# Mutating a nanobody against bacterial cytidine deaminase

Our target is a bacterial cytidine deaminase: MIKQEDKLKLVSKAIEAFHNAYAPYSNFKVGSALLMKNGEIILGANIENCAYGPSNCAERSALFSAYSQGYTKNDISMIAVVTDTPRASTPCGVCRQVIAELMSKDCPIILSNLDQSDIRETDIEKLLPDSFVLS

Our starting binder is this nanobody: QVQLVESGGGLVQAGGSLRLSCGASGTIFKFHAMGWYRQASGKQRELVASIDIYDYTYYADSVKGRFTISRDNAKNTVYLQMNSLKPEDTAVYYCKANRWYDGRVDLYWGQGTQVTVSS

This is the structural model for those sequences.
Amino acid sequence: MIKQEDKLKLVSKAIEAFHNAYAPYSNFKVGSALLMKNGEIILGANIENCAYGPSNCAERSALFSAYSQGYTKNDISMIAVVTDTPRASTPCGVCRQVIAELMSKDCPIILSNLDQSDIRETDIEKLLPDSFVLS
Amino acid sequence: QVQLVESGGGLVQAGGSLRLSCGASGTIFKFHAMGWYRQASGKQRELVASIDIYDYTYYADSVKGRFTISRDNAKNTVYLQMNSLKPEDTAVYYCKANRWYDGRVDLYWGQGTQVTVSS
Repeated sequence: MIKQEDKLKLVSKAIEAFHNAYAPYSNFKVGSALLMKNGEIILGANIENCAYGPSNCAERSALFSAYSQGYTKNDISMIAVVTDTPRASTPCGVCRQVIAELMSKDCPIILSNLDQSDIRETDIEKLLPDSFVLS
Repeated sequence: QVQLVESGGGLVQAGGSLRLSCGASGTIFKFHAMGWYRQASGKQRELVASIDIYDYTYYADSVKGRFTISRDNAKNTVYLQMNSLKPEDTAVYYCKANRWYDGRVDLYWGQGTQVTVSS
């Protein structure tokens, strides 16, 4: 059972990641953190590109890093995402599809704003019902 | 009954320093993410600095390198050290405390303290 203090620790790490965002075109910074079942935390921040399409969201940055290090979906306990917004923001549609494939359906997704005045817990089944699959 | 009280505001010349304090009755700050906000006349309230329960901090770009947020859990107090003050830092400064518990966020605001920076 994942404890509330573990969720808050992960939000704190996502705030750490937020500072590494490269968002000169939108000025919209996002930080994320993955908690692995072995206790390791993998950070991600959004990295924009002037050609727009090559831009990469914080969630994908963390997930791609985890998979590149040899982790798979069964190794991930939860993800936290932090935005500089009045209310916690939800992932964009592209990031929801990536989460749907790369994380287990029941993995908690913790969404928070920077001052933690709005924290929400959800999962990918709520964010992207009836998601696209090929298997 | 939870009350947040700010102190340390006042009038200061540009280039000077002030330290704001935020104390509480009726709650314990070590379980709260804390923030300092400011509101200049005619503008929206903005987040200036925050510190979470693990002491990780955030600063608005306009104050980075000049302002420092800290907490002293033994004194149940959060501070904002403001150095190299500019006239554009003139505002009412508010302390905010947030705690996520049992699926909800409890939040509290202070009444504010005036900071005026003269040129």

Let's begin with the site. The target offers a helix carrying Gln4, Leu8, Ser12, Glu16 and His19, and a loop and strand running from Leu114 to Ile119. The binder meets them with its three variable loops, CDR1 to CDR3, and part of its framework. Numbering is sequential along each chain and follows no antibody scheme. Every structure and outcome here is computed, and none is measured in the lab.

## Y54E and W100R

The predicted consequence of Y54E with W100R is weakened binding. In the starting binder, Tyr54 in CDR2 lies against the target's Leu8 and Lys9, while Trp100 in CDR3 covers Gln4, Lys7, Leu8 and Ile119. The mutant has no reliable pose. Charged side chains probably suit this partly greasy surface poorly, but we cannot separate the two effects.

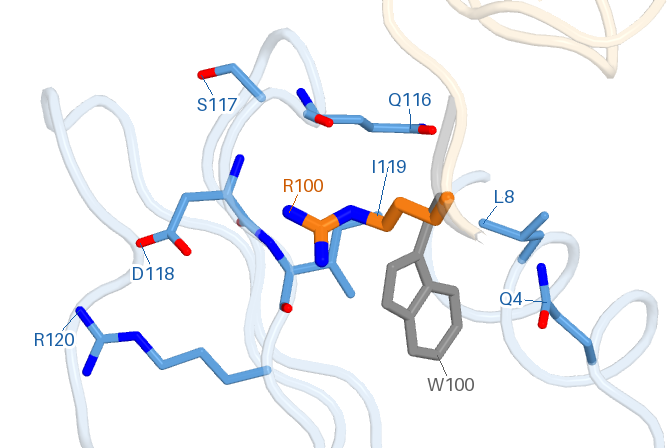
W100R laid onto the earlier pose, with the old side chain gray, the new one orange, and target residues including Gln4, Leu8 and Ile119 blue. Dashes in these pictures mark polar contacts in a single prediction; a bond that most other predictions lack is treated as absent in the text.

## Y54F and Y101E

Modelling Y54F with Y101E suggests far better binding to the target. Without its hydroxyl, binder residue 54 gives up a hydrogen bond to the backbone of target Glu5, but the ring rests against Glu5, Leu8 and Lys9. Residue 101, in CDR3, only grazes target Gln4 before and after. Elsewhere, binder His32 gains contacts with target Leu8 and Gln116, while some other contacts drop away. Neither mutation can take the credit alone, and we carry both forward.

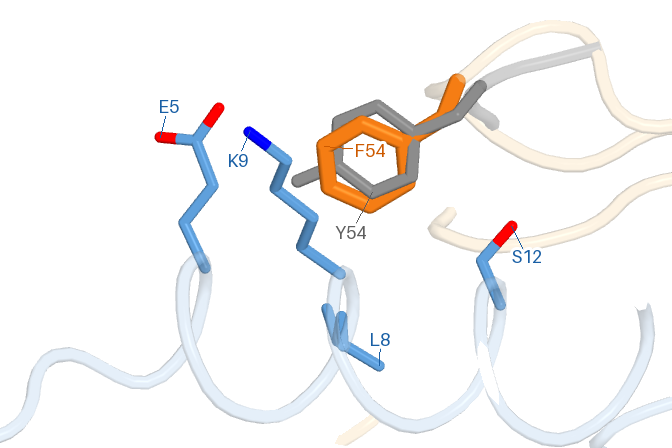
Y54F beside target Glu5, Leu8, Lys9 and Ser12.

## D52T

If D52T is introduced, binding is expected to stay about the same. In CDR2, Asp52 hydrogen-bonds to target Ser12 and Gln116. Threonine's hydroxyl keeps only the bond to Ser12, which suggests that a small polar residue reaching that serine may be enough. We keep Asp52.

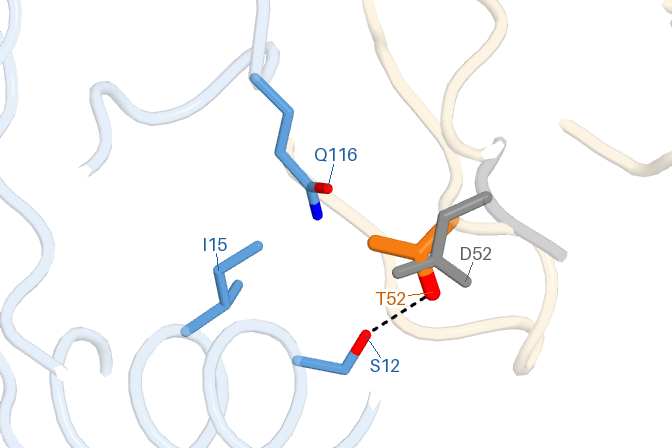
D52T beside target Ser12, Ile15 and Gln116.

## K96M and V105F

With K96M and V105F installed, the binder is predicted to be far inferior. Both sit in CDR3, where Lys96 forms a salt bridge with target Asp115 and Val105 nestles against target Ser117, Asp118 and Ile119. Methionine removes the charge, and phenylalanine may crowd the strand. The mutant cannot be placed with confidence, so either could be responsible, and we keep neither.

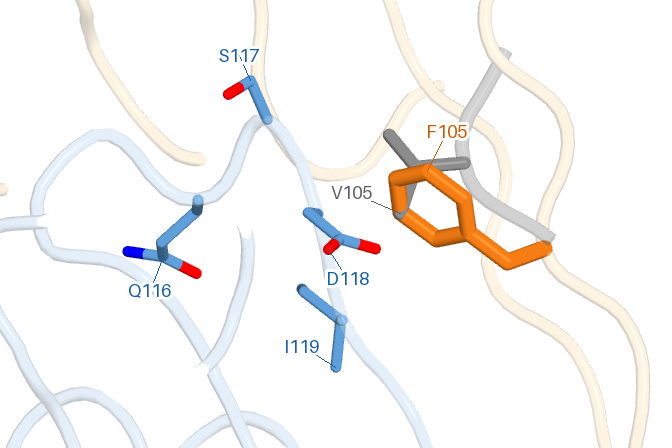
V105F beside target Gln116, Ser117, Asp118 and Ile119.

## Y56E

If Y56E is made, predicted binding is better. Tyr56, in CDR2, touches target Ile15 and His19 and hydrogen-bonds to that histidine. Glutamate preserves the bond and the Ile15 contact, but it also comes close to target Glu16, where we would expect repulsion. Gains nearby may outweigh that: binder Ser50 reaches target Asp115, the backbone of binder Thr57 bonds to His19, and binder Tyr58 meets target Phe18. This becomes the best design so far.

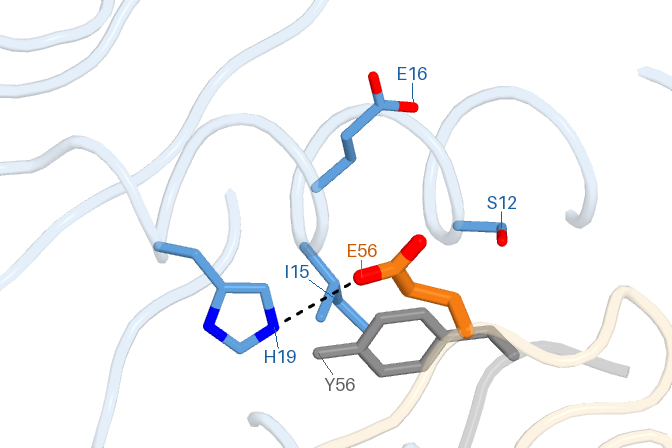
Y56E beside target Ser12, Ile15, Glu16 and His19.

## D52Y

For the D52Y mutant, computed affinity falls relative to the best design so far. The tyrosine leans on target Ile15 and Gln116 and bonds to the backbone of Leu114, but aspartate's hydrogen bonds to Ser12 and Gln116 are gone. Binder Phe54 also slips off target Leu8, so the larger ring seems to displace its neighbours. Asp52 stays.

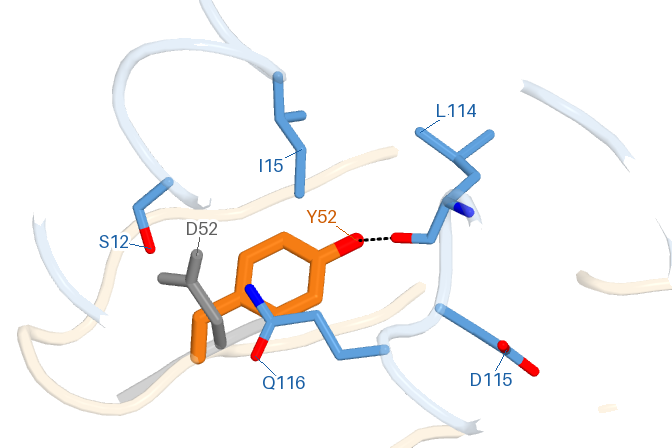
D52Y beside target Ser12, Ile15, Leu114 and Gln116.

## K96N

The predicted consequence of K96N is greatly weakened binding. Asparagine is shorter than lysine and neutral, so it cannot replace the salt bridge to target Asp115, and no dependable pose emerges. Because this mutation comes alone, we can infer that the lysine itself matters, probably through its charge and reach. We retain it.

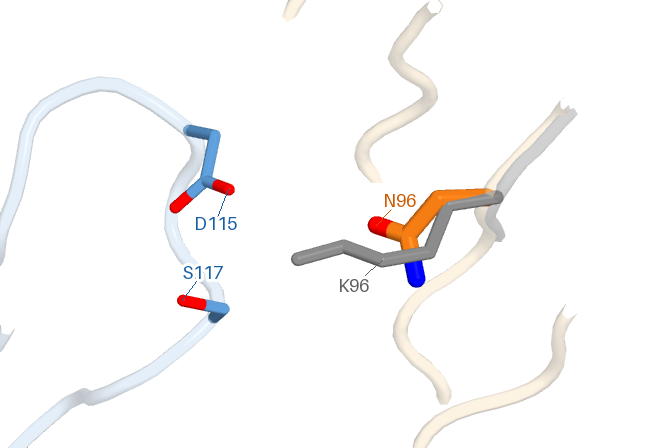
K96N laid onto the earlier pose, beside target Asp115 and Ser117.

## W100A

Modelling W100A suggests far poorer binding. The binder's tryptophan spans both parts of the site, from Gln4, Lys7 and Leu8 on the target helix to Ile119 on the strand. Alanine could in principle keep the backbone hydrogen bond to Gln4, but a methyl group cannot cover that surface. The mutant's pose is uncertain, so lost packing is our likely explanation, and Trp100 stays.

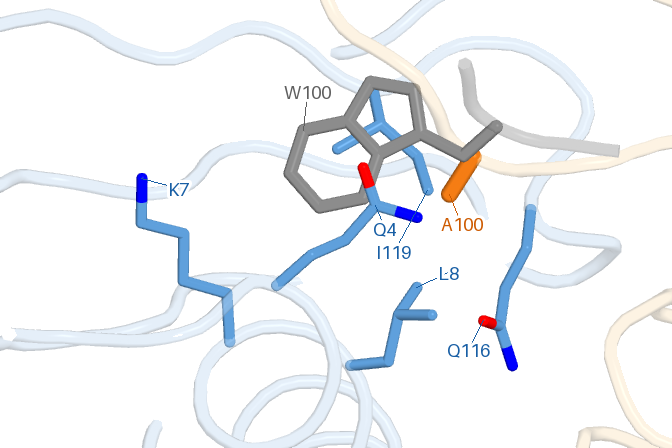
W100A laid onto the earlier pose, beside target Gln4, Lys7, Leu8 and Ile119.

## H32N

If H32N is introduced, binding is predicted to improve. His32, in CDR1, touches target Leu8, Gln116 and Ile119 and bonds to the Gln116 backbone. Asparagine keeps the Leu8 contact and bonds to the Gln116 side chain instead. It touches less of the target, but a well-matched pair of amides may be worth more here. We carry H32N forward.

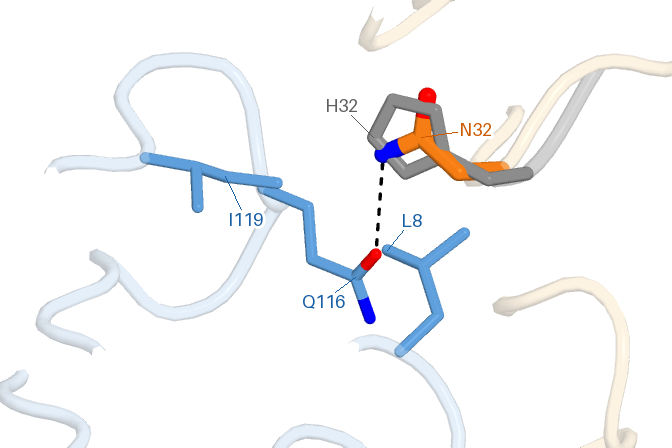
H32N beside target Leu8, Gln116 and Ile119.

## F54T and N98D

With F54T and N98D installed, we have a far inferior binder in the predictions. Binder Phe54 covers target Leu8, Lys9 and Ser12, while Asn98 in CDR3 bonds to the backbone of target Asp115 and touches Gln116 and Ser117. Threonine offers less surface, and aspartate replaces a hydrogen-bond donor with a negative charge near Asp115. Without a trustworthy pose or separate mutants, we cannot divide the blame. Both are dropped.

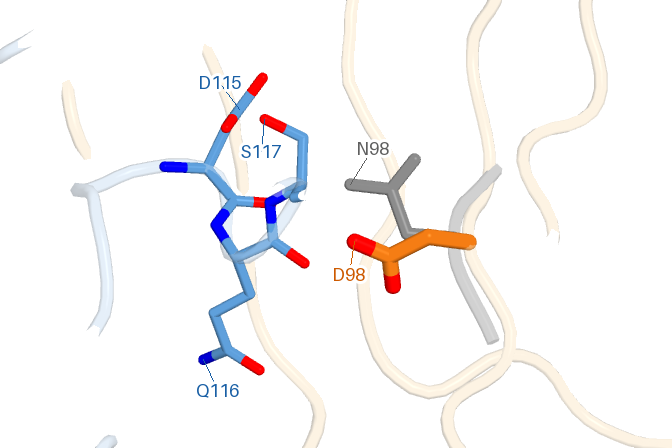
N98D laid onto the earlier pose, beside target Asp115, Gln116 and Ser117.

## S50D and L107Y

If S50D and L107Y are made, binding is expected to be much poorer. Residue 50, in CDR2, sits against target Asp115 before and after, so the mutation brings two acids together. In CDR3, Leu107 touches target Ser117, whereas tyrosine finds no lasting contact. Repulsion, lost packing or both may explain the result, and we keep neither mutation.

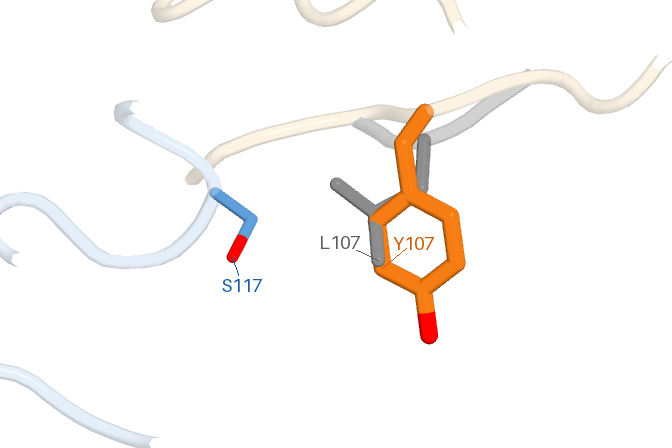
L107Y beside target Ser117.

## D52V

For the D52V mutant, predicted affinity falls sharply. Valine touches target Gln116 but cannot make aspartate's hydrogen bonds to it or to Ser12. Recall that threonine, which has almost the same shape, is tolerated in an earlier design. That comparison points to the polar group reaching Ser12, and we stay with aspartate.

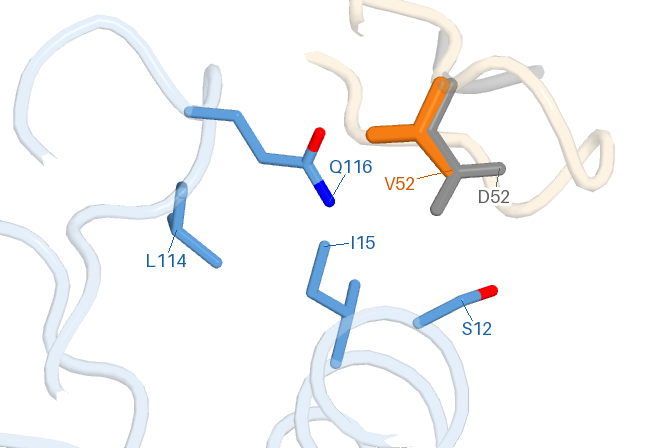
D52V beside target Ser12, Ile15, Leu114 and Gln116.

## Y58T

The computed consequence of Y58T is roughly preserved binding. Tyr58, in CDR2, rests on target Phe18 and Leu114, while threonine rests on His19 and Leu114. The ring therefore appears dispensable. Notice that binder Glu56 also loses its bond to His19 with no evident net cost. With nothing gained, we keep Tyr58.

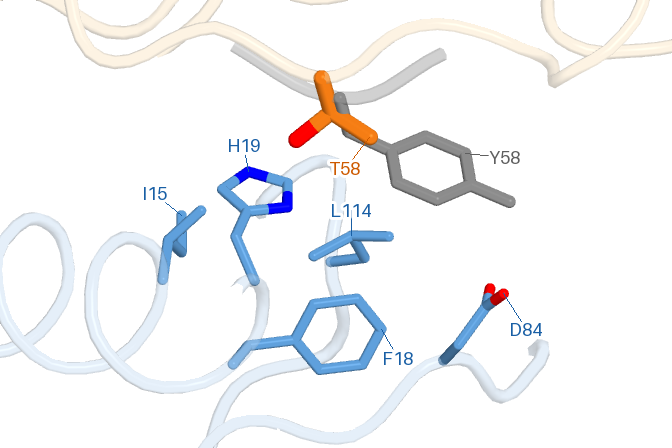
Y58T beside target Phe18, His19 and Leu114.

## E56L

Modelling E56L suggests much poorer binding. Leucine lies along target Ser12, Ile15 and Glu16, removing the like-charge pairing but also the hydrogen bond to His19. We have just seen that bond lost harmlessly, so it is unlikely to be the whole story. Binder Ala33 also leaves target Gln116, and binder Leu47 and Ser50 leave Asp115, which hints at a broader shift. Glu56 stays.

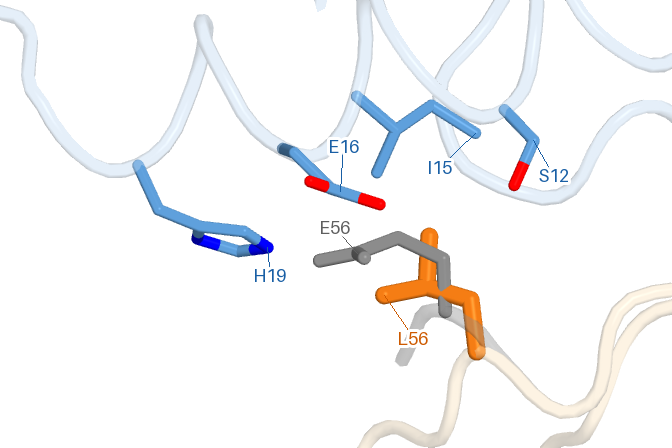
E56L beside target Ser12, Ile15, Glu16 and His19.

## D52W

If D52W is introduced, binding is predicted to weaken greatly. Tryptophan presses against target Ile15 and Gln116 without replacing aspartate's hydrogen bonds, and binder Ala33, Leu47 and Ser50 lose their hold on the target loop. Bulk seems a poor substitute for polar contacts here, so we discard this mutant.

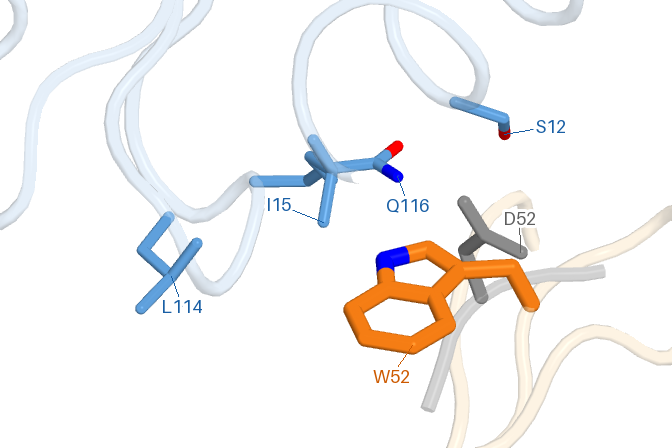
D52W beside target Ser12, Ile15, Leu114 and Gln116.

## H32N, Y54F, Y56E and Y101E together

Our best design overall carries these four mutations. Its modelled interface is confident, and it is predicted to bind far better than the start.

Here is its sequence: QVQLVESGGGLVQAGGSLRLSCGASGTIFKFNAMGWYRQASGKQRELVASIDIFDETYYADSVKGRFTISRDNAKNTVYLQMNSLKPEDTAVYYCKANRWEDGRVDLYWGQGTQVTVSS

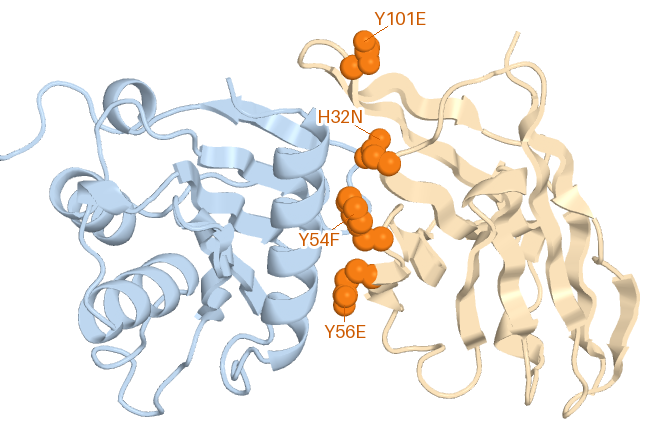
The whole final complex, with the target pale blue, the binder pale orange, and side chains that differ from the start as orange spheres.

So what does this target want? The predictions favor two anchors in the binder: Lys96 paired with target Asp115, and the broad ring of Trp100 across target Leu8 and Ile119. They favor a small polar residue at binder position 52, aspartate or threonine, bonded to target Ser12, and asparagine at 32 bonded to target Gln116. At 56, glutamate does better than tyrosine or leucine despite its acidic neighbour, while 58 accepts tyrosine or threonine. Binder Phe54 and Glu101 are favored as a pair, with the ring making the substantial contact.

The predictions argue against removing either anchor, or placing greasy or bulky residues at 52. More tentatively, since these mutations come only in pairs, they favor keeping a ring at 54, avoiding larger side chains at 105 and 107, and keeping acids out of positions 50 and 98, beside the target's Asp115.